# Nanobody substitutions against an Xre family antitoxin

Our target is the Xre family antitoxin component of a toxin-antitoxin system from Bacillota.

Target sequence: MTDEYLLNNKIKDSGYRLGYLAGKLNLSRAGLYNKINGKTEFLASEIQALSDILKLDGKEREEIFFNKKVDKLSTN

Starting nanobody, numbered sequentially along the chain: QLQLVESGGGLVQAGGSLRLSCTASGSSNFMGWFRQGPGKEREFVAVINLVRGRAYYVDSVKGRFTISRDNAKNTLYLQMNSLKSEDTAVYYCAARVITDRVESYWGKGTRVTVSS

Every structure and change in binding we discuss is a computational prediction, not an experimental observation.

## Candidate 1: F30K

The model's output for F30K is greatly impaired binding relative to the template, our running best, which for now is the starting nanobody. The binder's F30 rests against the target's E4 and Y5. With lysine there, the complex cannot be placed reliably, so we have no new contacts to read. Putting a charge where an aromatic ring packs is the likely problem. We keep F30.

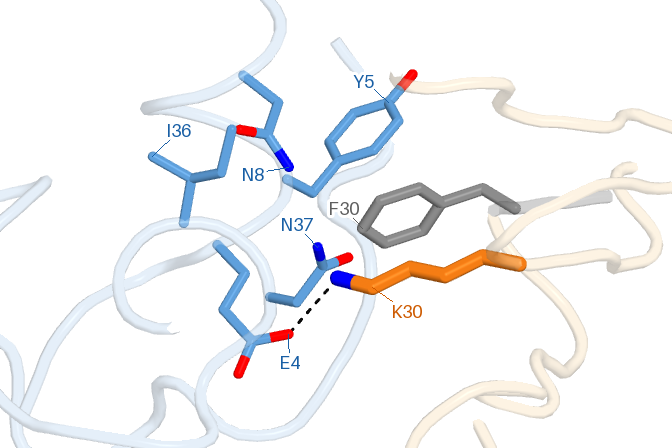
F30K, with the old side chain in gray, the new one in orange, and target residues including E4, Y5 and N8 in blue. Dashes in these pictures mark polar contacts in a single prediction; the discussion ignores those that don't recur across predictions.

## Candidate 2: N29Y

Carrying N29Y, the binder is expected to attach about as firmly as the template. Asparagine hydrogen bonds to the target's Y33 and N37, whereas tyrosine bonds to its N8 and lies against N8, I36 and N37. Among other shifts, the binder's D100 loses its salt bridge to target R29. Gains and losses seem to cancel, and N29 stays.

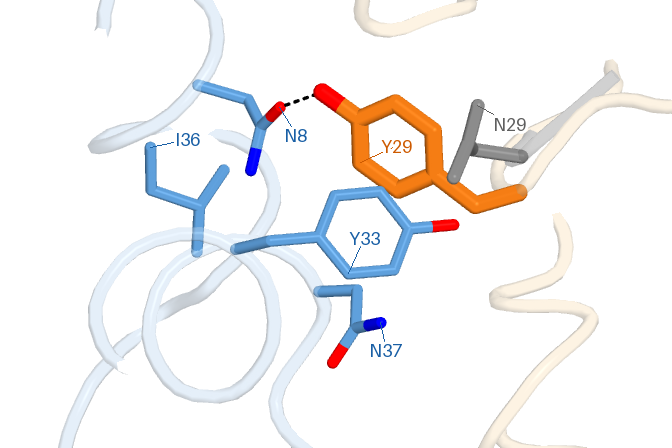
N29Y beside target residues N8, Y33, I36 and N37.

## Candidate 3: Y56F

Predicted binding under Y56F is preserved. Removing the hydroxyl costs a hydrogen bond to the target's E4, but the ring settles against that residue and target V70, which may compensate. The template keeps Y56.

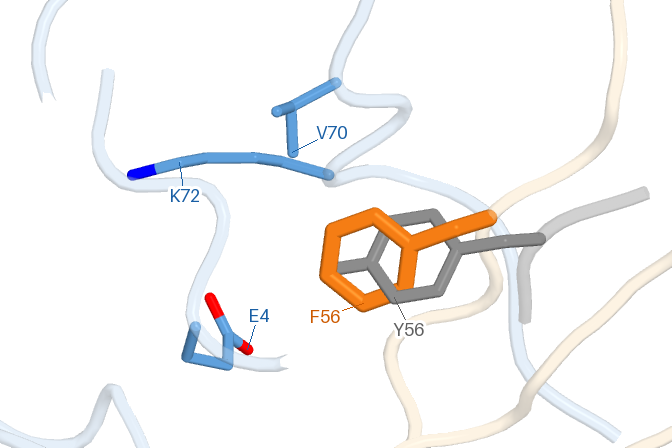
Y56F with the target's E4, V70 and K72.

## Candidate 4: G53E

For G53E, the model returns essentially unaltered binding. Glycine only grazes the target's T75, and glutamate finds no lasting partner, so the added charge appears to have nothing to work with. We keep G53.

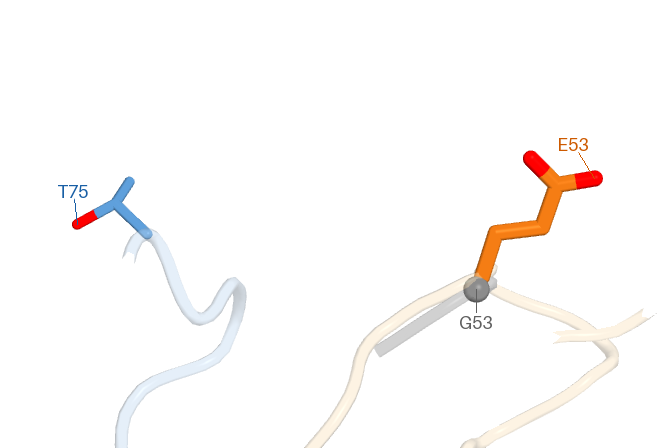
G53E near the target's T75.

## Candidate 5: R54Q

With R54Q, the binder is predicted to hold on with similar firmness. Arginine merely brushes the target's M1, E4, D71 and K72, and glutamine makes no stable contact. The binder's R52 also loses its hydrogen bond to the backbone of target G38, at no evident cost. R54 stays.

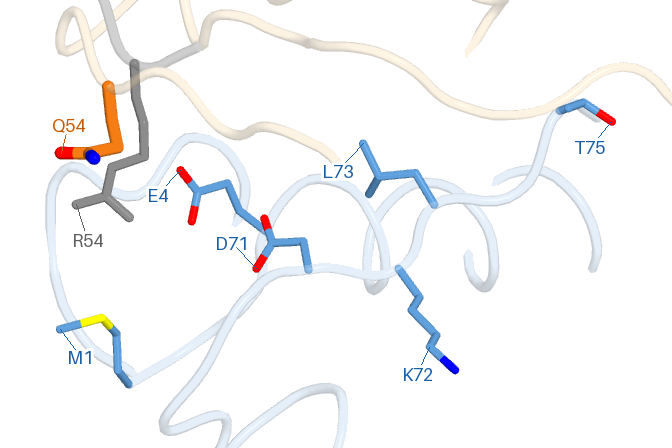
R54Q among target residues including M1, E4, D71 and K72.

## Candidate 6: S104D

Computed binding under S104D is greatly improved. Serine already sits against the target's K12, and aspartate keeps that contact while adding a salt bridge. The binder's R96 also gains a hydrogen bond to the backbone of target Y5 and a contact with target N8. Placing a negative charge beside the lysine is the likeliest source of the gain. This candidate becomes the template.

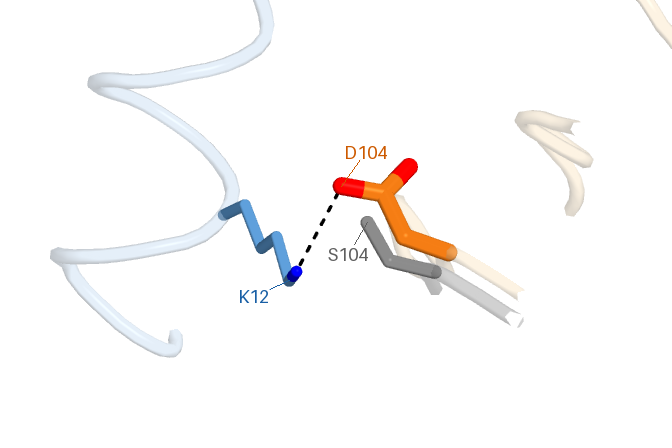
S104D next to the target's K12.

## Candidate 7: R52K

The model reports little change in binding for R52K. Like arginine, lysine lies against the target's G38 and hydrogen bonds to its backbone. One long, positive side chain apparently does the job of the other, and the template is unchanged.

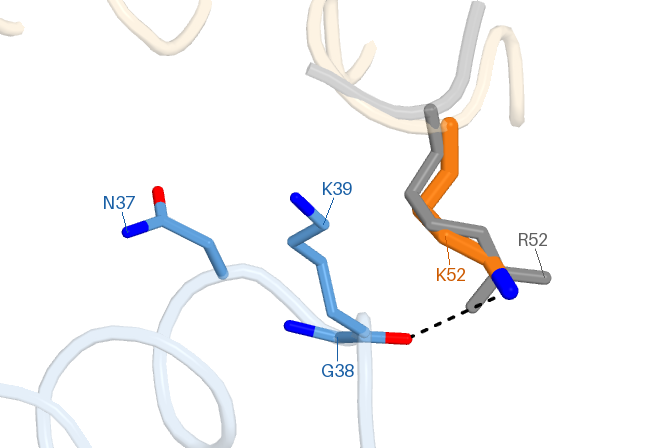
R52K with the target's N37, G38 and K39.

## Candidate 8: R54K

Carrying R54K, the binder is expected to attach with about equal firmness. Glancing contacts with the target's M1 and E4 give way to equally faint ones with its V70 and D71. A salt bridge appears between binder R52 and target E4 without a clear benefit, so we keep R54.

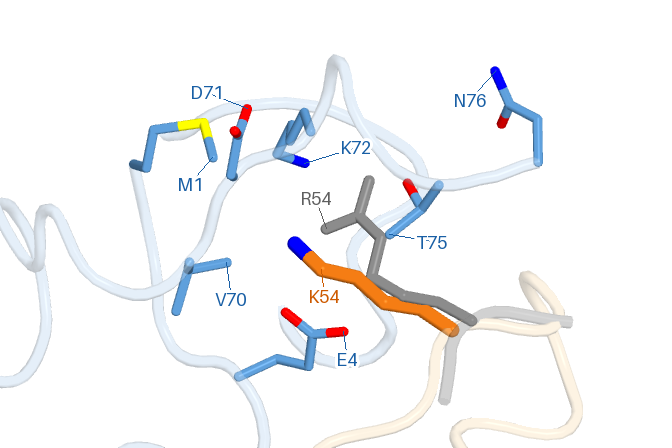
R54K among target residues including M1, E4, V70 and D71.

## Candidate 9: I98V

Modelled binding under I98V is impaired. Isoleucine touches both Y33 and I36 on a target helix, while valine, one carbon smaller, keeps only Y33. The binder's F30 picks up a contact with target N8, but that seems not to make up for covering less of this hydrophobic patch. I98 stays.

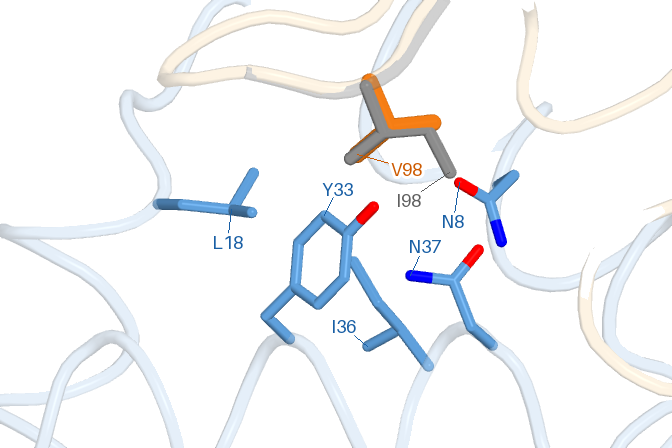
I98V with target residues including L18, Y33 and I36.

## Candidate 10: R52I

The model's output for R52I is improved binding. Isoleucine gives up the hydrogen bond to the backbone of target G38 but nestles against both G38 and K39, and the binder's Y56 gains packing with target E4. Since lysine performs like arginine here, this target loop may prefer nonpolar contact, or benefit from losing a positive charge near its K39. R52I joins S104D in the template.

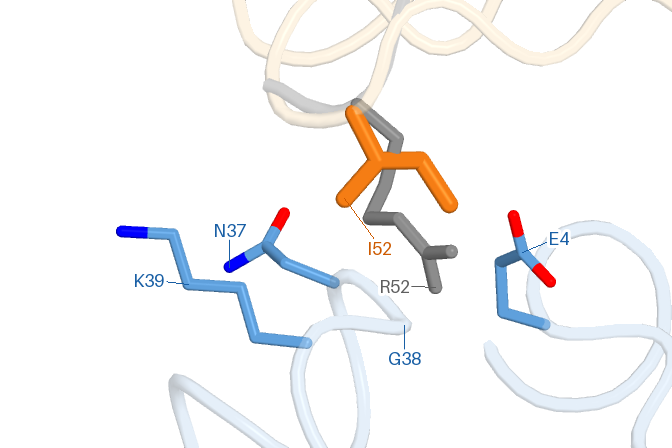
R52I beside the target's E4, N37, G38 and K39.

## Candidate 11: D104T

With D104T, the binder is predicted to attach far less firmly. Threonine still touches the target's K12, but the salt bridge is gone. This mirrors serine and suggests that a small polar side chain is not enough without the charge. We keep D104.

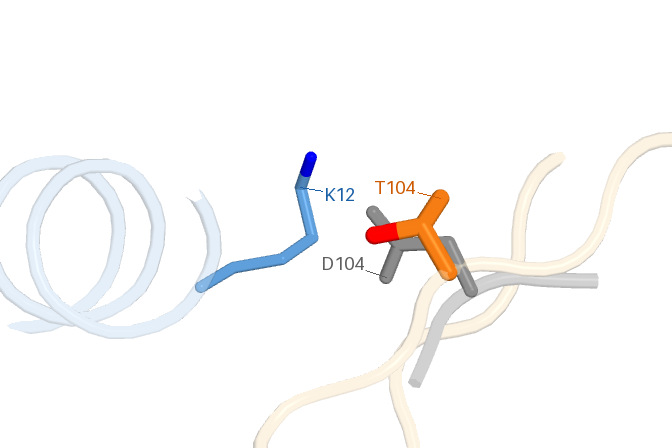
D104T next to the target's K12.

## Candidate 12: A55T

Predicted binding under A55T is preserved. Neither alanine nor threonine engages the target steadily, which probably explains the indifference. Elsewhere, binder R54 gains contact with target E4, and binder R96 loses its hydrogen bond to the backbone of target Y5. A55 stays.

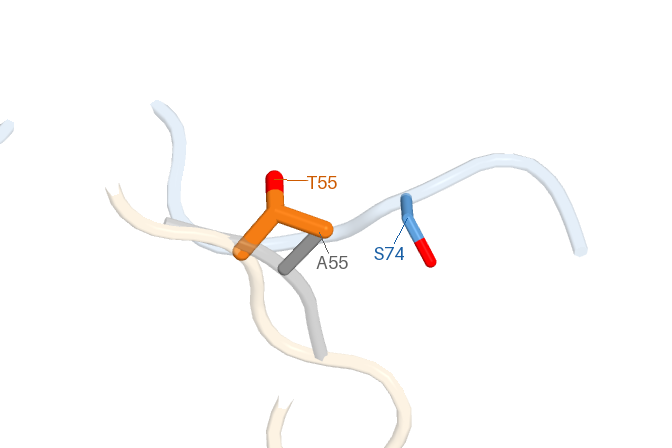
A55T near the target's S74.

## Candidate 13: D104K

For D104K, the model returns greatly impaired binding. The new lysine remains against the target's K12, but a salt bridge has become a pairing of like charges. The binder's R96 also loses its hydrogen bond to the backbone of target Y5 and its contact with target N8. Neutral threonine fares badly too, so losing the negative charge may be explanation enough. We keep D104.

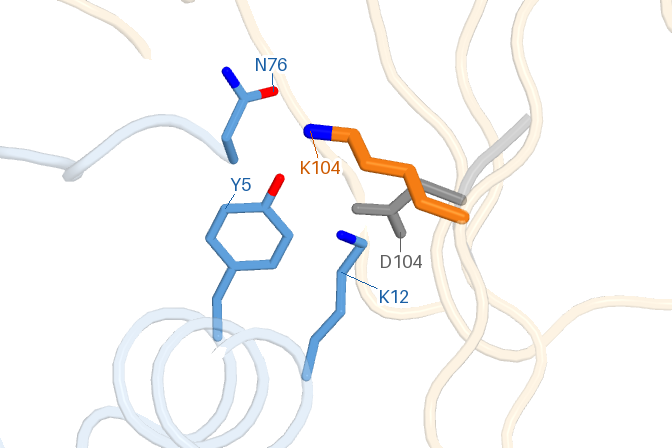
D104K with the target's Y5, K12 and N76.

## Candidate 14: D100S

Carrying D100S, the binder is expected to hold about as firmly as before. Aspartate forms salt bridges with the target's R17 and R29. Serine loses these, hydrogen bonds to R17 instead, and retains the backbone-to-backbone bond with target L18. Perhaps those bridges are exposed to water and worth little, though the contacts alone do not tell us. D100 stays.

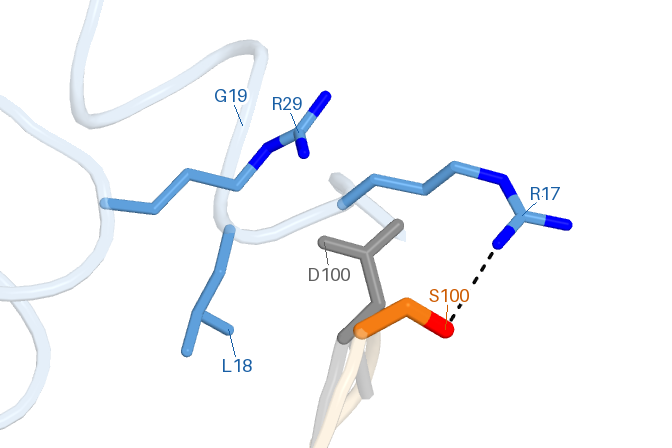
D100S beside the target's R17, L18, G19 and R29.

## Candidate 15: T99Y

Computed binding under T99Y is essentially preserved. The threonine's backbone hydrogen bonds to the target's R29, whereas tyrosine only skims that residue and target L18. The binder's I98 gains contact with L18, possibly offsetting the loss. We keep T99.

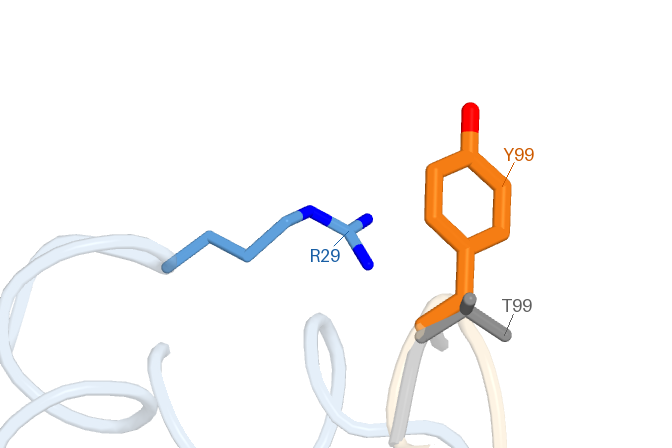
T99Y near the target's R29.

## Candidate 16: R96I

The model reports improved binding for R96I. Isoleucine keeps arginine's packing against the target's Y5 and N8, while dropping its hydrogen bonds to target N9 and the Y5 backbone. Nearby, binder I98 gains contact with target L18, and binder V102 with target N8. Meanwhile, target E4 loses a hydrogen bond from binder N49 and packing from binder Y56. A compact nonpolar residue may let this binder loop sit more snugly, outweighing the lost bonds. R96I enters the template.

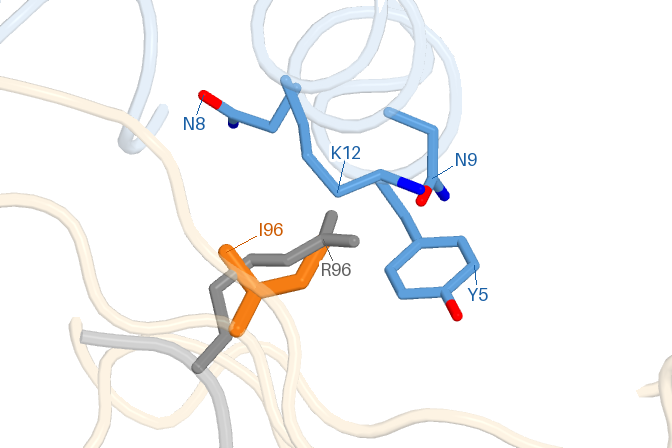
R96I with the target's Y5, N8, N9 and K12.

## Candidate 17: A55T

With A55T on the updated template, the binder is predicted to attach with much the same firmness. Alanine scarcely reaches the target's L73, and threonine has no persistent contact, so the position again looks peripheral. A55 stays.

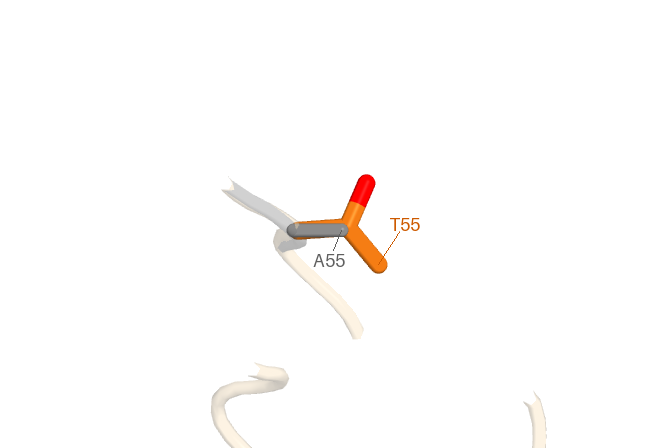
A55T, with no target residue close enough to be drawn.

## The design carrying R52I+R96I+S104D

The best design of the series carries R52I+R96I+S104D. Its predicted binding is far better than that of the starting nanobody, and its interface is modelled with confidence.

Final sequence: QLQLVESGGGLVQAGGSLRLSCTASGSSNFMGWFRQGPGKEREFVAVINLVIGRAYYVDSVKGRFTISRDNAKNTLYLQMNSLKSEDTAVYYCAAIVITDRVEDYWGKGTRVTVSS

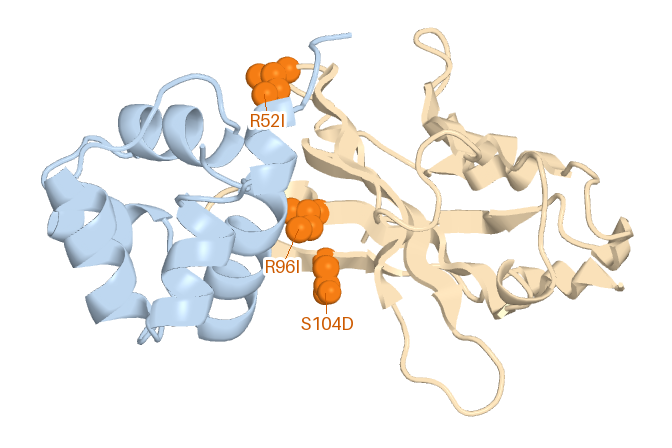
The whole complex, with the target in pale blue, the binder in pale orange, and the side chains of R52I+R96I+S104D as orange spheres.

## What this target wants from a binder

Above all, the predictions favor a negative charge at binder position 104, facing the target's K12. Aspartate does far better there than serine, threonine or lysine.

They also favor nonpolar packing. The binder's F30 meets the target's E4 and Y5, and its I98 covers the target's L18, Y33 and I36. Isoleucine is preferred to arginine both at binder position 96, against target Y5 and N8, and at position 52, against target G38 and K39, even at the price of hydrogen bonds.

Binder positions 29, 56, 99 and 100 tolerate the substitutions tried, so a hydrogen bond or salt bridge in a model is not necessarily essential. The changes at positions 53 to 55 make little difference. What the predictions tell us to avoid is putting lysine at binder position 30, shortening I98 to valine, or giving up the negative charge at 104.